# A nanobody against a hemerythrin-like domain

The starting design was a nanobody that sat across a highly charged helical face of a hemerythrin-like domain-containing protein from Actinomycetes. All structures and effects on binding described here came from computational prediction, not from experiment.

Target sequence: MSESQTAPNPLLDELKWVHGMLRRDLAACRRLAADAARGAPAGEIREGLSRLRSQGPLFQLRTNCLAFCRFVHHHHGLEDAAVFPRVRRTAPHLAAAVDRLEADHRVVSDLLDEVEAAAGDLTGDAAAQARARLAAALDTLADHLLEHLDYEEDVLGPVFLTW

Starting nanobody: DVQLVESGGGLVQPGGSLRLSCAASGRTLIGHIVGWFRQAPGKEREFVVAIRGRRIASDAVSLEGRFTISRDNAKNTVYLQINSLRPEDTAVYYCASADPSARLSTVEESDFDYWGQGTLVTVSS

Here is the predicted structure of the unmutated complex.
Amino acid sequence: MSESQTAPNPLLDELKWVHGMLRRDLAACRRLAADAARGAPAGEIREGLSRLRSQGPLFQLRTNCLAFCRFVHHHHGLEDAAVFPRVRRTAPHLAAAVDRLEADHRVVSDLLDEVEAAAGDLTGDAAAQARARLAAALDTLADHLLEHLDYEEDVLGPVFLTW
Amino acid sequence: DVQLVESGGGLVQPGGSLRLSCAASGRTLIGHIVGWFRQAPGKEREFVVAIRGRRIASDAVSLEGRFTISRDNAKNTVYLQINSLRPEDTAVYYCASADPSARLSTVEESDFDYWGQGTLVTVSS
């Protein structure tokens, strides 16, 4: 038997770790948004206490969604600027796959903008409408982002093993 | 809370086809990994195929191109088309869903939190 000479791949490990965080954080945002849209307890935020401290669950949901969107934008930005150009140079047969990945990032960016807008409205006068809008926006984002993460891992995994 | 209901099982001749349905209520299947498992009499339950979005994970040996999974988000339903049925395909077929945090490429039975009651497929010999 030949000994394995394959070392752990730090780039693939980091990609999967970041993608794992994205999957978990999106799922958490979706659970909270779905609960809020179904009319979770109206007393989640007390008027006086909210002014002096955080506004409780809705403020946390808004904060979590906005932070999540910012992180996805950053992660995709790094891939667009550094990873995908190197894939094109080192694996030109994957040009169509990289085209697809870049296009996915533009679609996801638009969907993140919608999530950000709905999350921003959670603390306004139309909060009930904003809750439903946010839940729907997160569902649409999940439909595109999770498939994209699965696809990206399938494309980049073999490539990273040659780097 | 989500409930999954399988349907479409029944008695079929060898070489025949069936389409199984897995309808969900209580929450959307969007973003979830939905999988089909089967359990033949006297055997352990085994993975058949799973889907998220348009991406599919399957055990290539067990499928031989005879099983096709699809989804309909508007109906919150996942389908399993089984063609060229053989007597060894006789089993109870289960639909199950995993949390969106699971990774499709490495999904295992333990990742599936919600299960249907199963639908029996019998292929006559």

Numbering runs sequentially along each chain, without an antibody scheme. In CDR1, Ile30 lay against target Asp143 and made a backbone hydrogen bond to target Arg30. In CDR2, Arg52, Arg54 and Arg55 formed salt bridges with target Asp150, Glu147 and Asp154, respectively, while framework Arg71 paired with target Asp143. CDR3 met a more basic patch comprising target Lys16, Arg23, Arg24 and Arg31.

## The middle of CDR3

Mutating arginine 103 to serine raised predicted affinity sharply. The arginine had formed a salt bridge with target Glu153, but had also pressed against target Lys16 and Arg23, close to the latter's positive charge. Serine held Glu153 through a hydrogen bond, and the backbones of binder Ala102 and Leu104 gained hydrogen bonds to target Arg23 and Asp150. Removing bulk and charge probably let the loop settle. This variant became the incumbent, the best design so far and the base for further mutations.

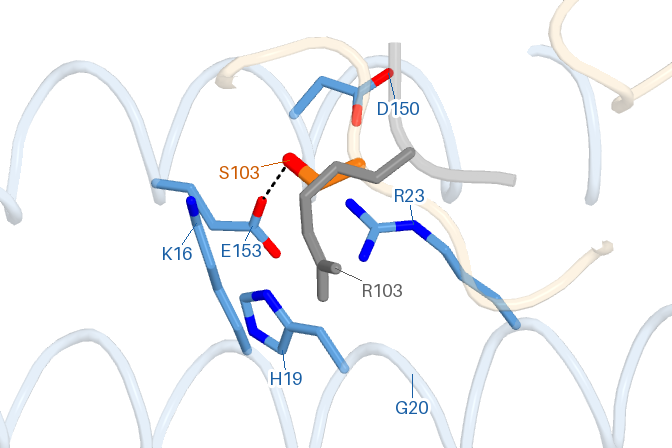
Arginine 103 to serine, with the old side chain gray, the new one orange, and target residues including Lys16, Arg23 and Glu153 blue. Here and below, any dashes link polar atoms that lie close in one sampled model; only those that persist from model to model count as bonds in the text.

Leucine 104 to tyrosine was strongly disfavored by the calculation. Tyrosine still rested on target Asp150, but the backbone hydrogen bond there disappeared, as did the bonds from binder Ala102 to target Arg23 and binder Thr106 to target Lys16. The ring seemed to displace the loop.

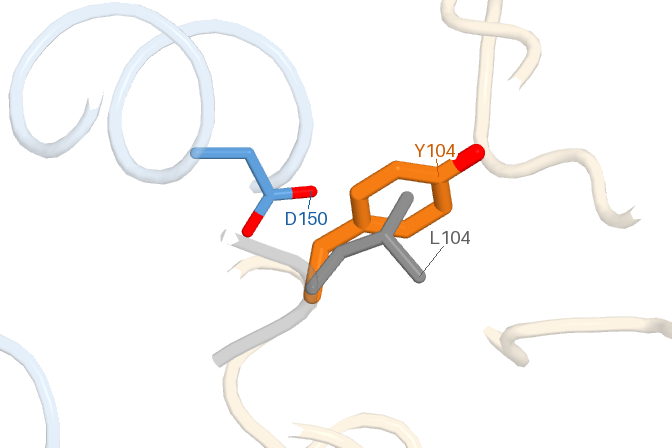
Leucine 104 to tyrosine, beside target Asp150.

With leucine 104 to arginine, predicted affinity was also far lower. Leucine had sat against target Asp150, a plausible partner for arginine, yet the variant could not be placed reliably. Both replacements may have been too large, and leucine stayed.

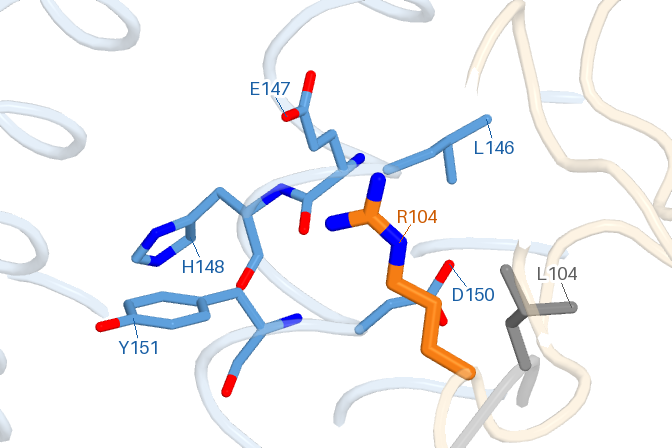
Leucine 104 to arginine, overlaid on the incumbent's pose near target Glu147, Asp150 and Tyr151.

Changing serine 103 to lysine made predicted affinity fall steeply. Serine had hydrogen-bonded to target Glu153, whereas lysine gave no dependable binding mode. A long cation presumably restored the difficulty arginine had faced beside target Lys16 and Arg23.

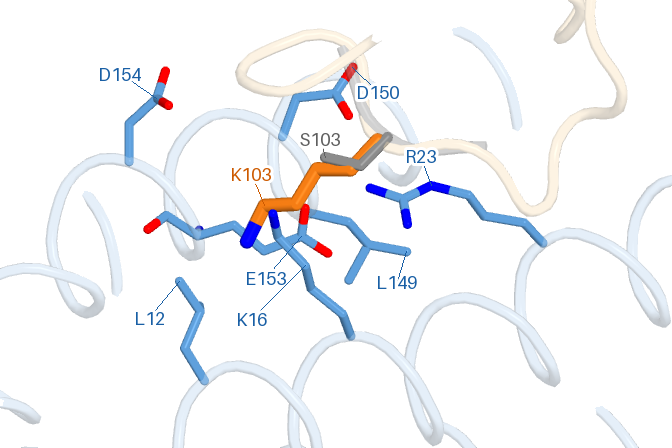
Serine 103 to lysine, overlaid on the incumbent's pose near target Lys16, Arg23 and Glu153.

## CDR2, CDR1 and the start of CDR3

Arginine 52 to serine was computed to be highly unfavorable. Although close to the like charge of target Arg23, this arginine had touched target Leu146 and formed a salt bridge with Asp150. The variant's placement was uncertain, suggesting that those contacts anchored the binder.

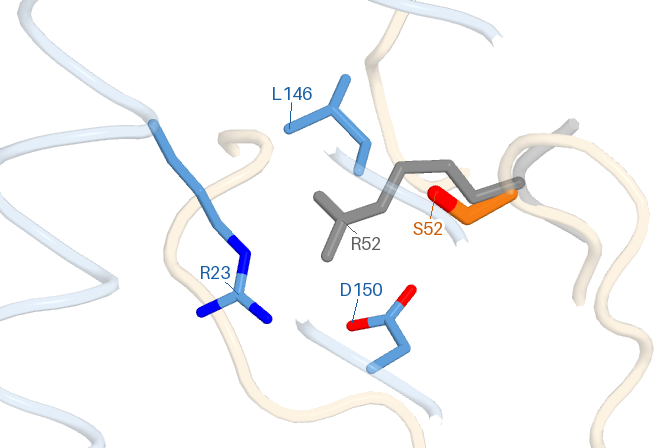
Arginine 52 to serine, superimposed on the incumbent's pose with target Arg23, Leu146 and Asp150.

Isoleucine 30 to leucine left predicted affinity essentially unchanged. Leucine preserved the backbone hydrogen bond to target Arg30 and added packing against that residue and target Asp139, while binder Pro100 lost contact with target Ala27. Exchanging hydrophobic shapes among charged neighbors apparently offered little, and the mutation was not kept.

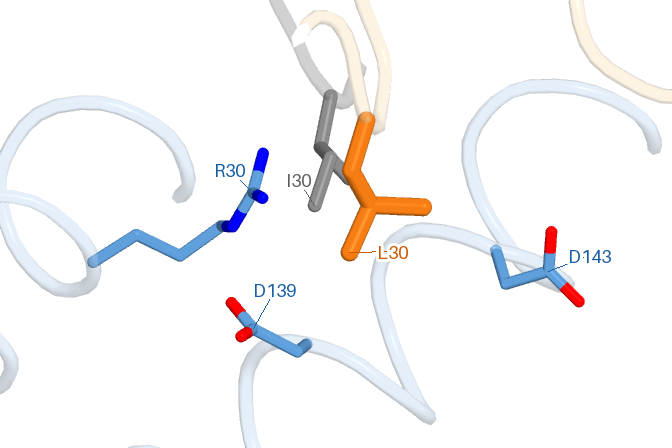
Isoleucine 30 to leucine, with target Arg30, Asp139 and Asp143.

The calculation was indifferent to aspartate 99 to glutamate. In this background, neither acid held a persistent contact with the target. Binder Arg54 gained hydrogen bonds to target His144 and Glu147, but binder Arg55 and Pro100 lost some packing, perhaps an even trade. Aspartate remained.

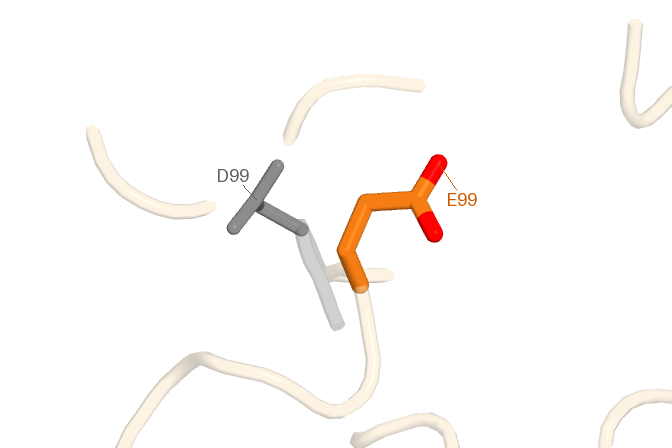
Aspartate 99 to glutamate, with the earlier binder overlaid on the new pose and no target residue near enough to draw.

For arginine 55 to isoleucine, predicted affinity was much lower. Isoleucine maintained packing against target Glu147 and Tyr151, added Asp150, and removed a close approach of like charges at target Arg100. However, the salt bridge to target Asp154 was gone, along with CDR3 hydrogen bonds to target Arg23 and Lys16. Nonpolar contact apparently could not replace the charge pair.

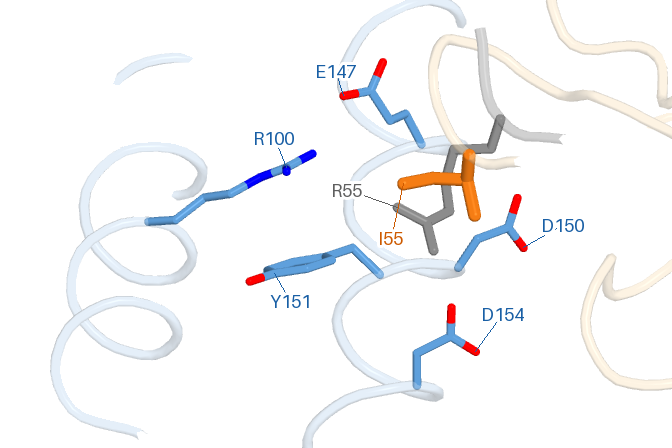
Arginine 55 to isoleucine, with target Arg100, Glu147, Asp150, Tyr151 and Asp154.

## Along the target's basic helix

Serine 101 to glycine was favored by the calculation and was carried forward. Serine had touched target Gly20 and hydrogen-bonded to target Arg24, while glycine only grazed those residues and Arg23. Binder Ser103 gained packing against target Lys16, but binder Ala102 lost its backbone bond to target Arg23. These contacts did not explain the gain, though glycine's backbone freedom may have eased the loop's fit.

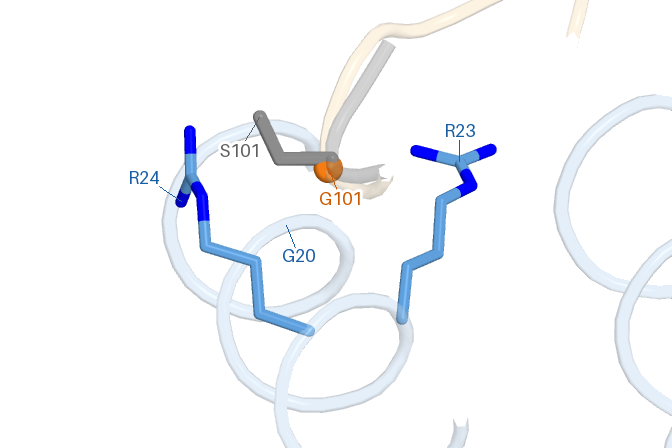
Serine 101 to glycine, with target Gly20, Arg23 and Arg24.

On this new incumbent, alanine 102 to leucine lowered predicted affinity greatly. Both side chains merely brushed target Arg23. Elsewhere, binder Asp99 lost a salt bridge it had by then formed with target Arg24, binder Ser103 lost its packing against target Lys16, and binder Ser105 lost a hydrogen bond to target Glu153. The added bulk probably disturbed the loop's conformation.

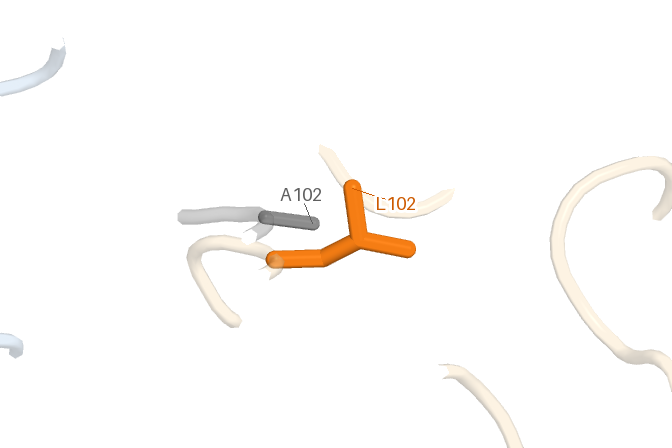
Alanine 102 to leucine, with no target residue near enough to draw.

Predicted affinity rose with isoleucine 30 to aspartate, which joined the incumbent. A salt bridge to target Arg30 replaced the backbone hydrogen bond, and binder Ser105 gained contact with target Asp154. The new charge pair, which neither isoleucine nor leucine could offer, seemed to outweigh repulsion from nearby target Asp143.

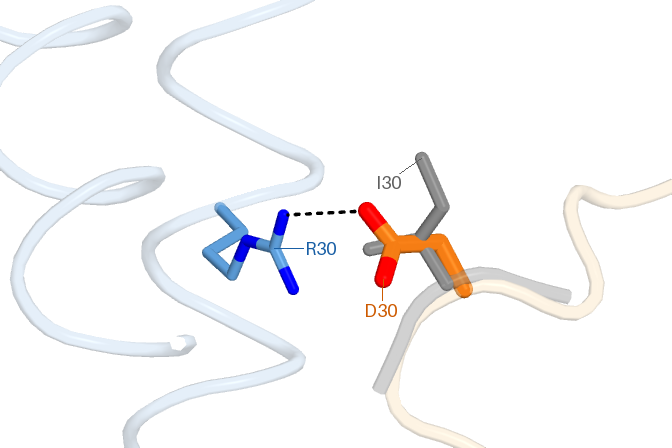
Isoleucine 30 to aspartate, beside target Arg30.

## Around target Lys16 and the acidic stretch

Serine 103 to lysine, tried in this newer background, was again strongly disfavored by the calculation. Serine had both packed against target Lys16 and hydrogen-bonded to target Glu153, and with lysine no trustworthy arrangement emerged. This reinforced the inference that a long, positive side chain did not suit the site.

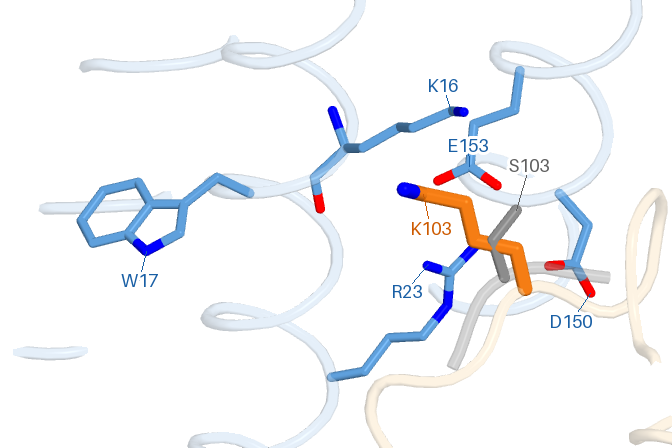
Serine 103 to lysine, superimposed on the incumbent's pose near target Lys16, Trp17, Arg23 and Glu153.

Threonine 106 to aspartate was computed to be roughly neutral and was not adopted. Threonine had hydrogen-bonded to target Lys16, but aspartate hardly reached it despite the complementary charge. Binder Ser105 picked up a hydrogen bond to that lysine, possibly compensating, while losing its packing against target Asp154.

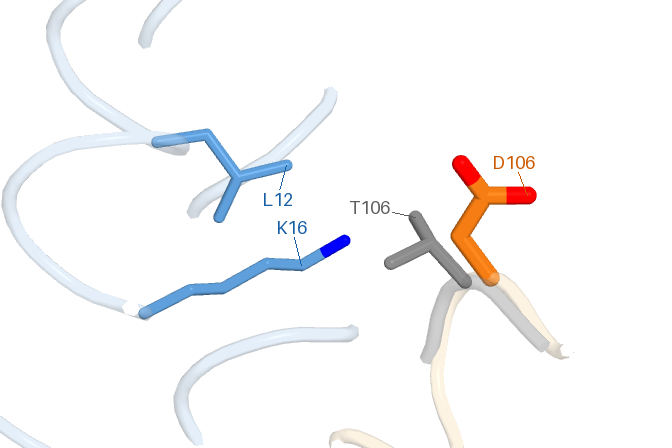
Threonine 106 to aspartate, with target Leu12 and Lys16.

After serine 105 to histidine, predicted affinity stayed about level. Histidine lay against target Glu153 and Asp154 as serine had, and added a hydrogen bond to Asp154. That bond may only have repaid the cost of displacing water, and the incumbent stood.

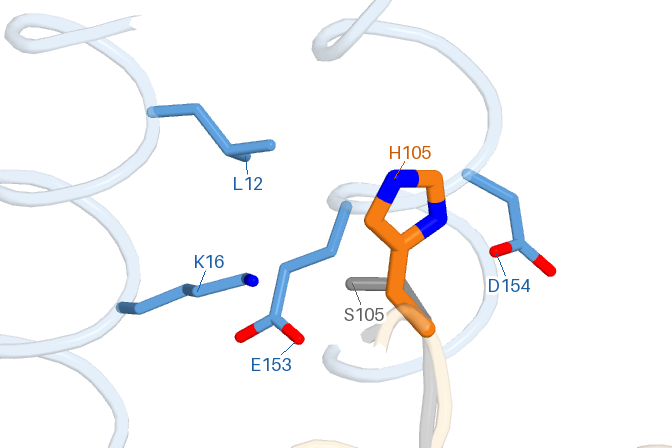
Serine 105 to histidine, with target Leu12, Lys16, Glu153 and Asp154.

Arginine 52 to glutamate caused a large fall in predicted affinity. Arginine had packed against target Arg23 and paired with target Asp150, while the glutamate variant found no well-defined position. An acid might have suited Arg23, but this result and the earlier serine both suggested that the bridge to Asp150 mattered more.

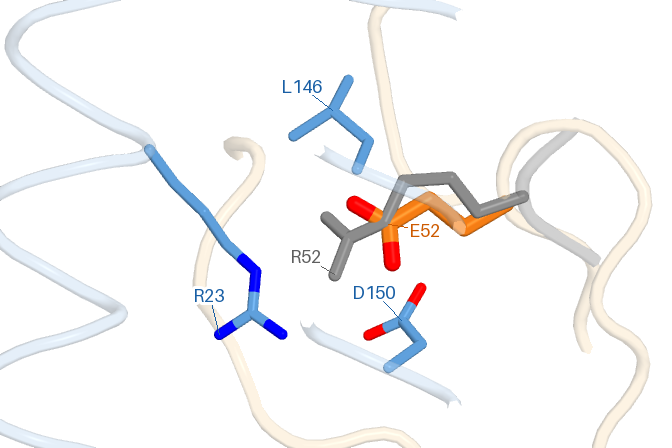
Arginine 52 to glutamate, overlaid on the incumbent's pose with target Arg23, Leu146 and Asp150.

## The whole interface

The best design combined arginine 103 to serine, serine 101 to glycine and isoleucine 30 to aspartate. Its predicted affinity was far higher than that of the start, and its interface was modelled with confidence.

Final nanobody: DVQLVESGGGLVQPGGSLRLSCAASGRTLDGHIVGWFRQAPGKEREFVVAIRGRRIASDAVSLEGRFTISRDNAKNTVYLQINSLRPEDTAVYYCASADPGASLSTVEESDFDYWGQGTLVTVSS

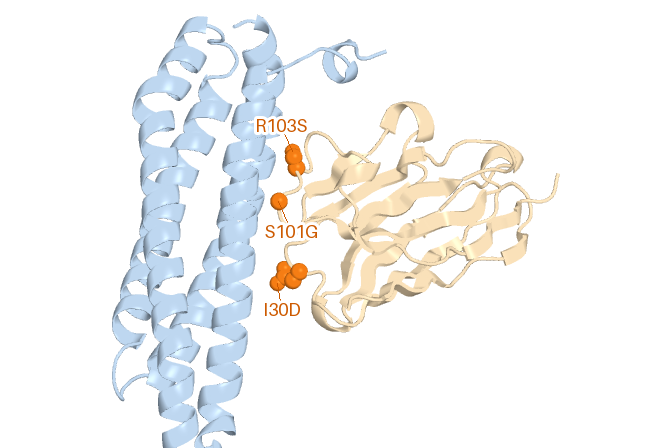
The final complex, with the target pale blue, the binder pale orange and the side chains that differ from the start as orange spheres.

The predictions favored a binder that matched this target's charges locally: arginines at 52 and 55 for target Asp150, Glu147 and Asp154, and an aspartate at 30 for target Arg30. In CDR3 they preferred small residues beside the basic helix, namely glycine at 101, alanine at 102 and a serine at 103 that hydrogen-bonded to target Glu153, followed by a leucine at 104 whose backbone bonded to target Asp150. Binder positions 99, 105 and 106 each tolerated the one alternative tried, without benefit. The changes to avoid, by these calculations, were replacing either anchoring arginine, putting a long cation at 103, and enlarging the side chain at 102 or 104.